Scientist: This site on a putative gamma-glutamylcyclotransferase from Pentapetalae mixes greasy side chains with charged groups and loop backbone. A binder has to cover the nonpolar surface without stranding polar atoms away from both water and a partner. Our candidate is a helical minibinder of 64 residues.

The target sequence is: MSVKLNCVGGGETHNVFVYGSLLADEVVHTLLKRVPPTAPAILHDYHRFKIKGRVYPAILPVQNNKVNGRVLLGISGVELDILDEFEDVEYTRTDVEVSLKDKSEKLQVCAYVWSNPNDPNLNAEWDFEVSNHAIFLISIFSSQNQYNSQMFWGQKRNIK

The starting binder is: SEEEERLKEMRRKMKEVRPILEEHKSNPEMTVEEVYSRVLSFNLNDEELHQVRYEILKVFRLKQ

Modelled complex:
Amino acid sequence: MSVKLNCVGGGETHNVFVYGSLLADEVVHTLLKRVPPTAPAILHDYHRFKIKGRVYPAILPVQNNKVNGRVLLGISGVELDILDEFEDVEYTRTDVEVSLKDKSEKLQVCAYVWSNPNDPNLNAEWDFEVSNHAIFLISIFSSQNQYNSQMFWGQKRNIK
Amino acid sequence: SEEEERLKEMRRKMKEVRPILEEHKSNPEMTVEEVYSRVLSFNLNDEELHQVRYEILKVFRLKQ
């Protein structure tokens, strides 16, 4: 496969695994002003925790657990900086390996892992459907655009 | 210019909206729905609404 050598402005691209609010295209679009291509994926040996007092989740390494999510493909360096700022210090961007659901293929990606592995506020299992997160995002983002509502529900089903 | 006037109007609206977005810091019982409904009264255009949604994501720490 040949890539046009001069079409890359010198920037790198990254693949980012997401598992909470960034499963919603509306949130991604709000942050990046576009929705990149995505691929459903599973991150093994991690668990997705509920955070006390938050509607969004955290992940930490947990043997024999898995996290269903998706990869945002082809994220630029500038876009990665935006995500880093958004996730702030609560998360640490970490290199991980995910399994792509549509293929027997693994991919090296970045994921935002909770920065405090001993945080007592992490408990239970975060479940997108049980959380008010999905309903909340729909109420904020879908008032003027039925497309967002359809994509949001479709993504939820694919993740499960 | 017309672009300059548009940016000035947007900045003016955001100055009025931002205190509403930050009100939850002194009132932990304030919900996102309450904040959003008050902000919608400002008759925001698409660009302004996009900025407000971004600020809601940050202010309410709607991460990951």
């Amino acid at each position: 496969m040949s890539v046009k050598l001069n079409c890359v402005g010198g920037g790198e691209t990254h693949n980012v695994f997401v598992y909470g609010s960034l499963l919603a295209d509306e949130v991604v679009h709000t942050l990046l002003k576009r929705v990149p291509p995505t691929a459903p994926a599973i991150l093994h040996d991690y668990h997705r925790f509920k955070i006390k007092g938050r509607v969004y989740p955290a992940i930490l390494p947990v043997q024999n657990n898995k996290v269903n999510g998706r990869v945002l493909l082809g994220i630029s360096g500038v876009e990665l900086d935006i995500l880093d700022e958004f996730e702030d210090v609560e998360y640490t961007r970490t290199d991980v390996e995910v399994s792509l659901k549509d293929k027997s293929e693994k991919l090296q990606v970045c994921a935002y892992v909770w920065s405090n592995p001993n945080d007592p506020n992490l408990n239970a299992e975060w479940d997108f459907e049980v959380s008010n997160h999905a309903i909340f995002l729909i109420s904020i983002f879908s008032s003027q655009n039925q497309y967002n509502s359809q994509m949001f529900w479709g993504q939820k089903r694919n993740i499960k | 210019s017309e672009e300059e006037e548009r940016l000035k109007e947007m900045r003016r609206k955001m100055k009025e909206v931002r205190p509403i977005l930050e009100e939850h810091k002194s009132n932990p019982e304030m919900t996102v729905e309450e904040v959003y409904s008050r902000v919608l009264s400002f008759n925001l255009n698409d660009e302004e609404l996009h900025q407000v949604r971004y600020e809601i994501l940050k202010v309410f720490r709607l991460k990951q």

How should I read the comparisons?

Colleague: The structures are computed, so every effect on binding is a prediction and not a measurement. Each mutant is made from the best design so far, the incumbent, and compared with it.

Scientist: What does Y36W do in the binder's second helix?

Colleague: By the model, it leaves the binder about as likely to bind as before. Neither version settles into a reliable position on the target, so I can't assign contacts to the tyrosine or the larger tryptophan. The starting design remains the incumbent.

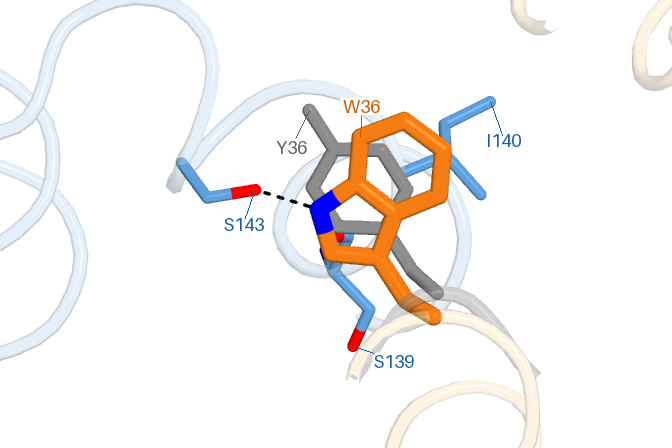
Y36W near target S139, I140 and S143, with the old binder laid onto the new pose, the old side chain gray, the new one orange and target residues blue. Each close-up shows one of several predicted models, with close polar atoms joined by dashes; the description keeps to bonds found in a majority of the models.

Scientist: And H50N, in the third helix?

Colleague: The predicted chance of binding is essentially unchanged. A small amide replaces the imidazole ring, but the binder's placement stays uncertain, leaving no interface to interpret. H50 stays.

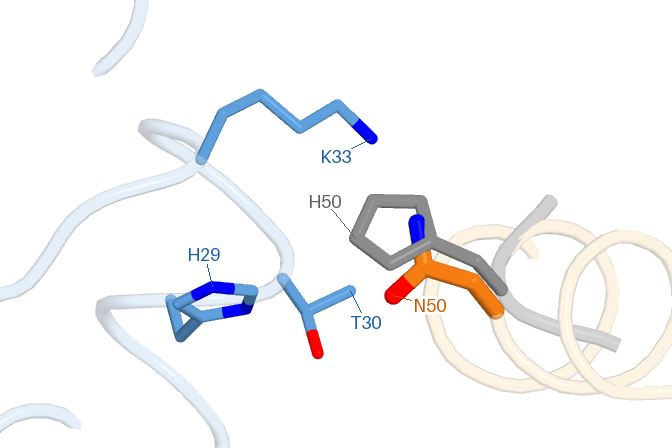
H50N with target H29, T30 and K33.

Scientist: How does L57E fare, further along that helix?

Colleague: This mutant is less likely to bind, by the model, and is dropped. A carboxylate would be costly to bury in place of a hydrocarbon, but that is conjecture, since neither version is placed well enough to show contacts.

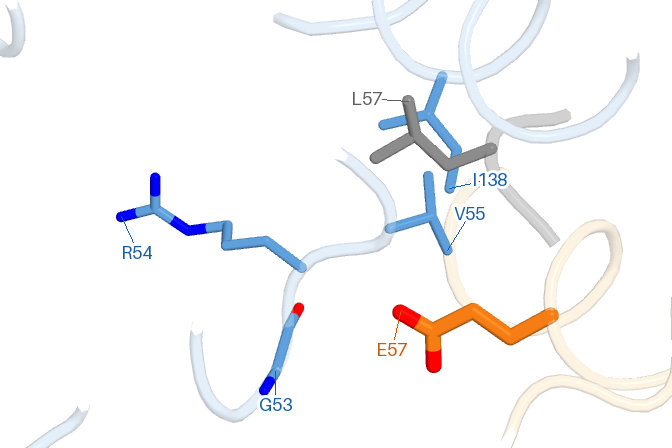
L57E near target G53, R54, V55 and I138, with the old binder laid onto the new pose.

Scientist: What about L57I at the same position?

Colleague: The model makes it far more likely to bind, and it becomes the incumbent. The binder now has a well-defined position, with I57 against target V27, T30, L31, F86 and I138. That patch is largely hydrophobic, which would also fit the poor showing of glutamate. Leucine and isoleucine are isomers, so I infer that shape matters: branching nearer the backbone may suit the patch better. Without a dependable structure for leucine, I can't compare the two fits directly.

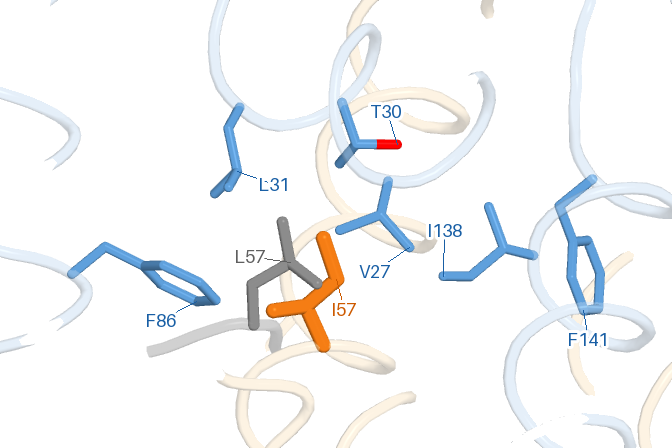
L57I with target V27, T30, L31, F86, I138 and F141.

Scientist: What happens with Q64W, at the tip of the binder's tail?

Colleague: Binding becomes far less likely in the model. Binder Q64 lies against target Y19, E87, Y91 and Y112, while its backbone hydrogen-bonds to E87 and to the backbone of G20, S21 and L22. With tryptophan, the whole binder loses its defined placement. The indole is plausibly too bulky to let the tail make those bonds, and the incumbent keeps Q64.

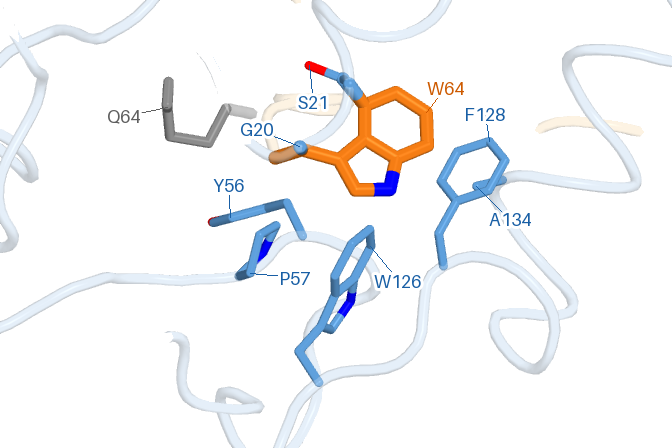
Q64W with target G20, S21, Y56, P57, W126 and F128.

Scientist: Back in the second helix, what does V32N do?

Colleague: It is about as likely to bind as the incumbent, by the model. Valine touches target F136 and L137, whereas asparagine keeps only F136. Partial contact from a polar residue of similar size seems tolerable, but the replacement isn't carried forward.

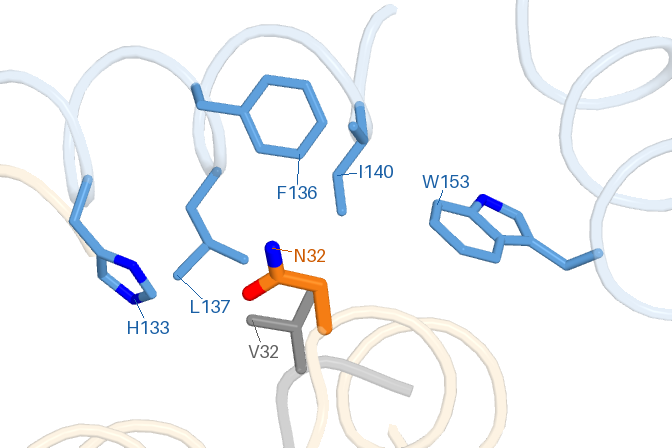
V32N with target H133, F136, L137, I140 and W153.

Scientist: And R61G, in the loop after the third helix?

Colleague: That mutant is predicted to be more likely to bind, and it takes over as incumbent. Binder R61 sits close to target R54, putting positive charges together. Glycine removes that pairing and only grazes target V55 and Y56. Elsewhere, binder K63 gains contact with target F86, while binder R53 loses target S142. Relief of repulsion is a reasonable explanation, though glycine's flexibility may also help the tail settle.

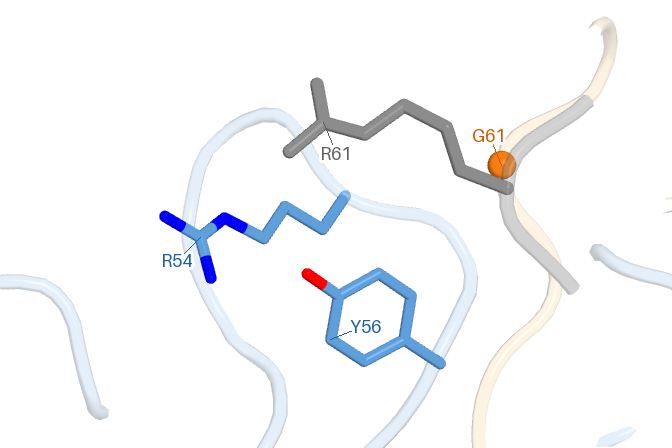
R61G with target R54 and Y56.

Scientist: How about L49Y in the third helix?

Colleague: It is less likely to bind, by the model, so L49 stays. Leucine rests on target F141 and S143. Tyrosine keeps both, adds S142 and Q146, and hydrogen-bonds to the backbone of I140. However, binder H24, L40 and I56 lose their contacts with target H133, F141 and A134, respectively. The larger ring may shift the binder, so that its local gains cost packing elsewhere.

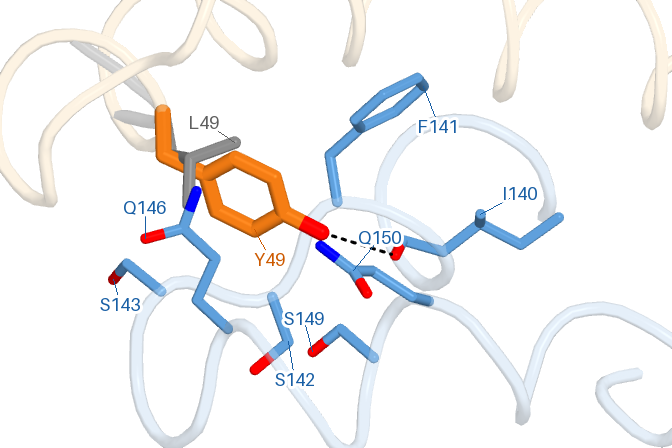
L49Y with target I140, F141, S142, S143 and Q146.

Scientist: Returning to the tail, what does Q64I do?

Colleague: The modelled likelihood of binding falls, and it isn't kept. Isoleucine still meets target Y19, E87, Y91 and Y112, but it can't make glutamine's side-chain hydrogen bonds to E87 and the Y19 backbone. The backbone bond to target L22 goes too. Next door, binder K63 loses its bond to the backbone of target E87 and its contact with Y91. Isoleucine apparently gives up polar interactions without a better fit in return.

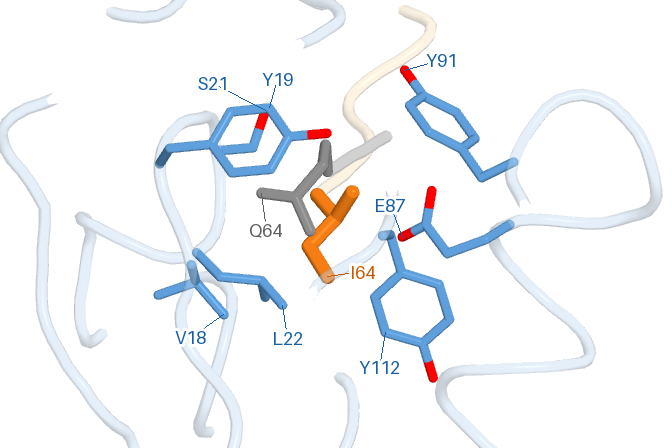
Q64I with target Y19, S21, L22, E87, Y91 and Y112.

Scientist: What comes of L40K in the second helix?

Colleague: The model finds binding neither more nor less likely. Leucine leans on target F141, whereas lysine has no lasting contact with the target. That suggests this particular contact is dispensable, perhaps because lysine can turn toward water while other binder residues cover F141. The incumbent retains L40.

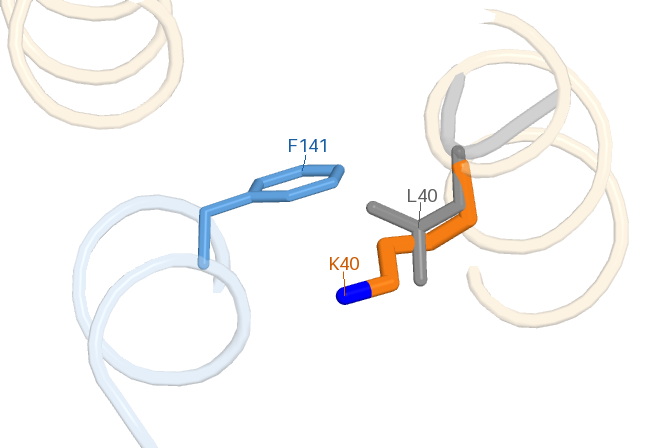
L40K with target F141.

Scientist: And F60S, at the end of the third helix?

Colleague: Its predicted chance of binding is about the same. Phenylalanine covers target H133, A134 and L137, while serine just brushes V55 and A134. Binder I56 also loses target A134, and binder K63 loses target F86. The contacts don't explain why shedding so much packing makes no clear difference. F60 is retained.

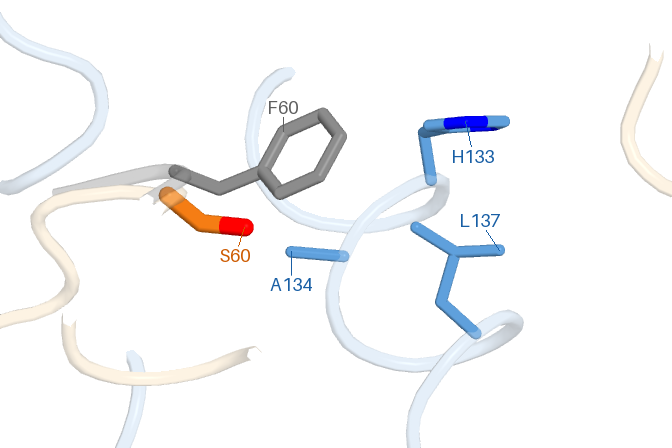
F60S with target H133, A134 and L137.

Scientist: What does Q64V do at the tail's tip?

Colleague: It is more likely to bind, by the model, and is the new incumbent. Valine gives up glutamine's side-chain hydrogen bonds and nestles against target Y19, P57, E87 and Y91. Its backbone now pairs with target Y19 and G20 instead of G20, S21 and L22, and still bonds to E87. Binder K63 picks up a backbone bond with target S21 and packing against E87, and binder L62 also reaches S21. I infer that the compact valine lets the tail reseat itself in a way that isoleucine, one carbon larger, does not.

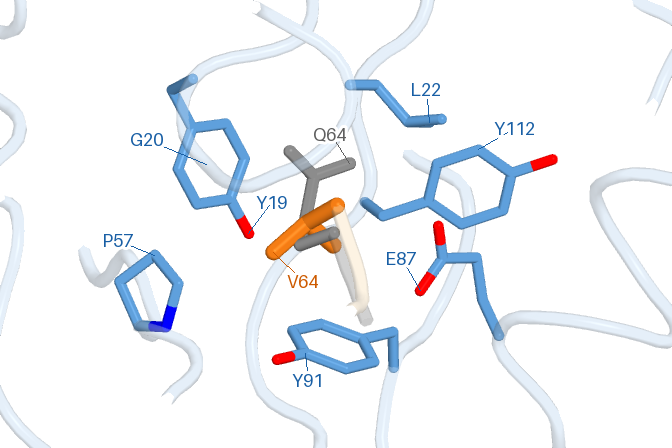
Q64V with target Y19, G20, L22, P57, E87, Y91 and Y112.

Scientist: How does V64Y compare with that?

Colleague: The prediction is that it is far less likely to bind, so V64 stays. Tyrosine keeps the backbone bonds to target Y19 and G20, but trades P57 and Y91 for L22, L83 and Y112, hydrogen-bonding to the L83 backbone. Its own backbone bond to target E87 disappears, and binder K63 loses both its bond to the E87 backbone and its packing there. As with tryptophan, a large ring seems to disturb the tail's seating.

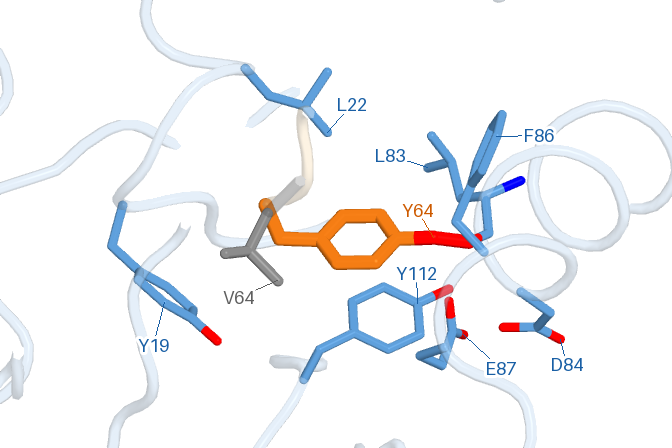
V64Y with target Y19, L22, L83, E87 and Y112.

Scientist: What about G61Y, earlier in the tail?

Colleague: By the model, that makes binding less likely, and glycine is kept. Tyrosine presses on target Y56, which glycine hardly reaches, and binder L62 gains target V27. But binder V64 stops packing against target E87. Since neutral tyrosine and charged arginine both trail glycine, charge is probably not the whole story, and the loop may benefit from a small, flexible residue here.

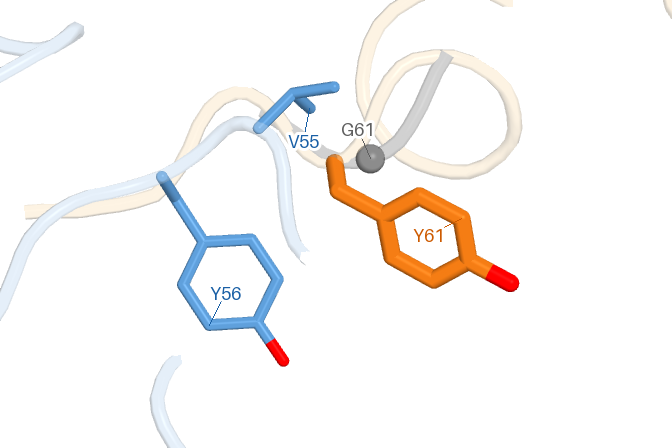
G61Y with target V55 and Y56.

Scientist: What does H50N do on the present incumbent?

Colleague: Once again the modelled chance of binding holds level, and H50 stays. This time the contacts can be read: both histidine and asparagine hydrogen-bond to the backbone of target T30 and lie against T30 and K33. Either polar side chain appears able to do the job.

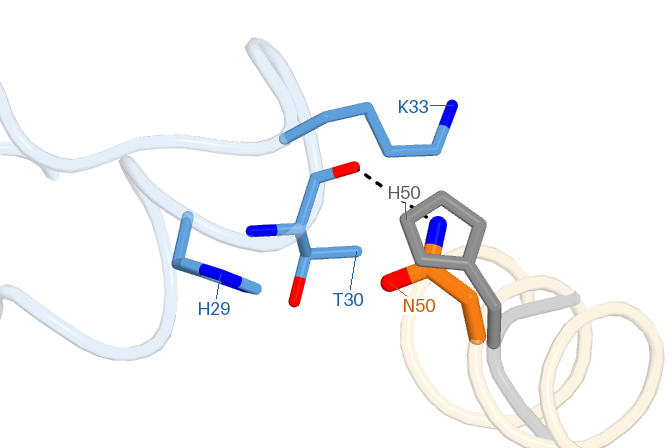
H50N beside target H29, T30 and K33.

Scientist: And Y36I in the second helix?

Colleague: Mutant and incumbent are about equally likely to bind, by the model. Tyrosine touches target I140 and F141, and isoleucine keeps only I140. The aromatic ring seems unnecessary here, but removing it offers no advantage, so Y36 remains.

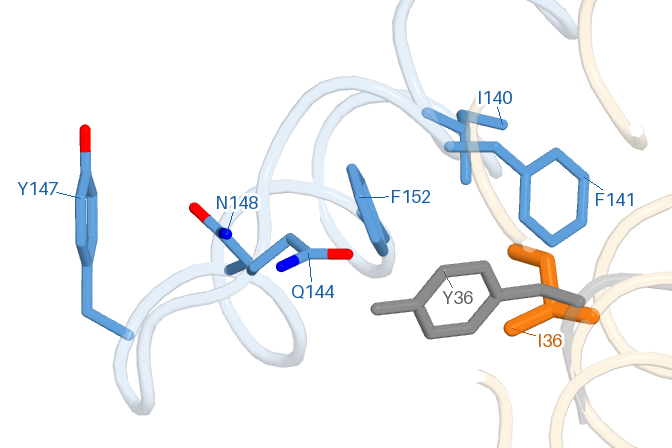
Y36I with target I140, F141, Q144, Y147, N148 and F152.

Scientist: How does the neighbouring replacement V35L fare?

Colleague: It comes out more likely to bind in the model and becomes the incumbent. Valine scarcely reaches target L137 and F141, whereas leucine sits against both. Its extra length probably closes a gap over this hydrophobic surface without bringing in a polar group that needs a partner.

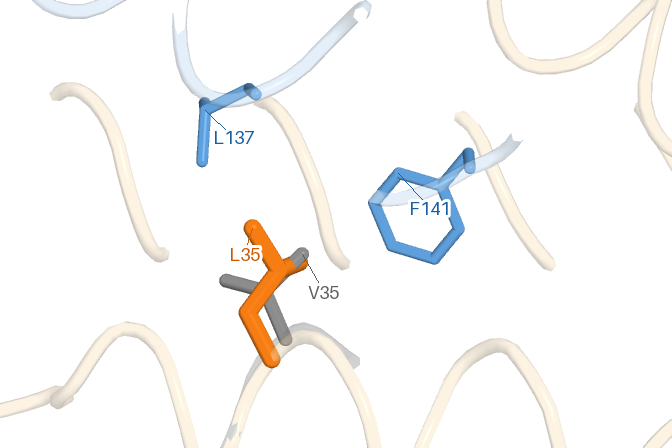
V35L with target L137 and F141.

Scientist: What about V32G, a turn earlier?

Colleague: That mutant is less likely to bind, by the model, and is set aside. In this incumbent, V32 contacts target F136, L137, W153 and I159, while glycine holds on to none of them. Glycine also tends to destabilize helices. Either effect could contribute, and both fit the earlier tolerance of asparagine, which still offers a side chain to F136.

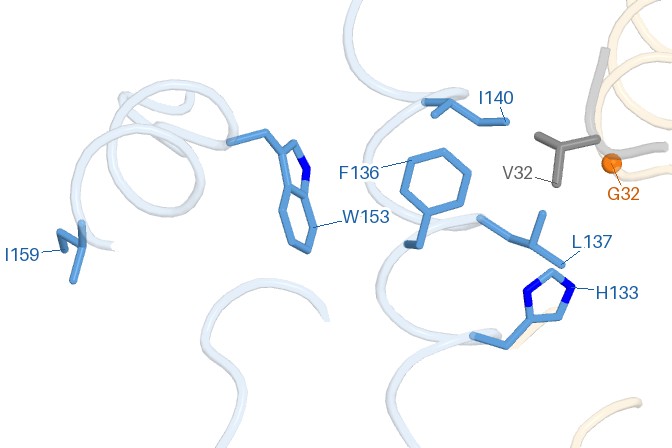
V32G with target F136, L137, I140, W153 and I159.

Scientist: And V52T in the third helix?

Colleague: The predicted likelihood of binding is much the same. Threonine has nearly valine's shape, with a hydroxyl in place of a methyl, and both rest against target F141. Preserving the shape may be enough here. V52 stays.

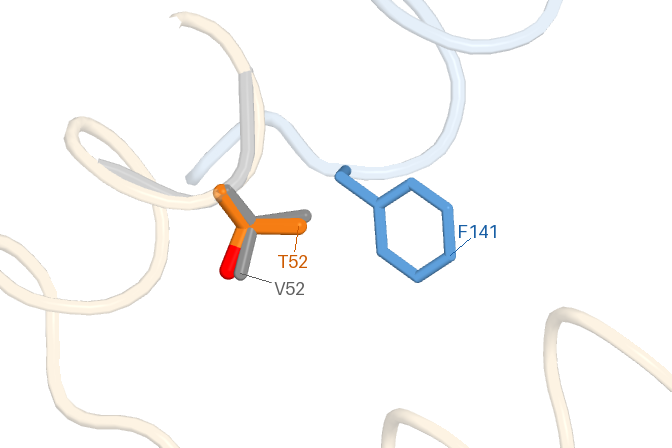
V52T with target F141.

Scientist: Which design stands highest overall?

Colleague: The one carrying V35L/L57I/R61G/Q64V. By the model it is far more likely to bind than the starting design, and its interface is predicted with confidence.

Its sequence is: SEEEERLKEMRRKMKEVRPILEEHKSNPEMTVEELYSRVLSFNLNDEELHQVRYEIIKVFGLKV

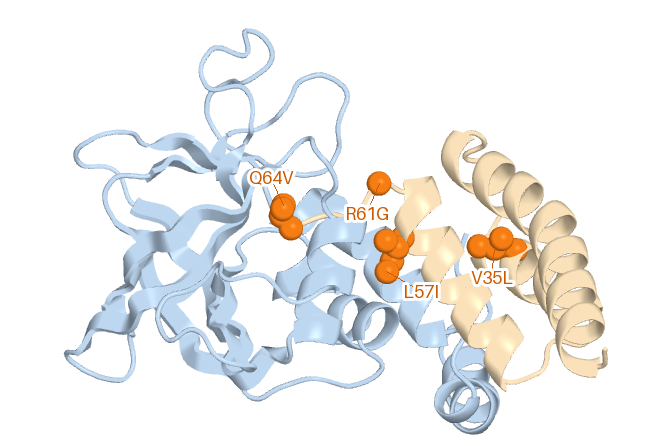
The whole final complex, with the target pale blue, the binder pale orange and the side chains of V35L/L57I/R61G/Q64V as orange spheres.

Scientist: So what does this target want from a binder?

Colleague: The predictions favor well-fitted hydrophobic side chains on the helices. Isoleucine at binder position 57 gives the largest gain, facing target V27, T30, L31, F86 and I138. Leucine at 35 reaches target L137 and F141, and position 32 does better with a side chain such as valine than with none. Binder V39, L49, V52, R53 and I56 also surround target F141. Among the polar contacts, binder H24 bonds to target H133 and binder K63 forms a salt bridge with target E90, though no mutant tests either directly. Positions 36, 40, 50, 52 and 60 tolerate the replacements tried.

In the tail, the predictions favor small residues: glycine at 61 and valine at 64, with the backbone of binder residues 63 and 64 bonding to target Y19, G20 and S21. They argue against glutamate at 57, glycine at 32, arginine or tyrosine at 61, and isoleucine or a large ring at 64. They also warn against bulk that adds contacts locally while loosening others, as tyrosine appears to do at 49.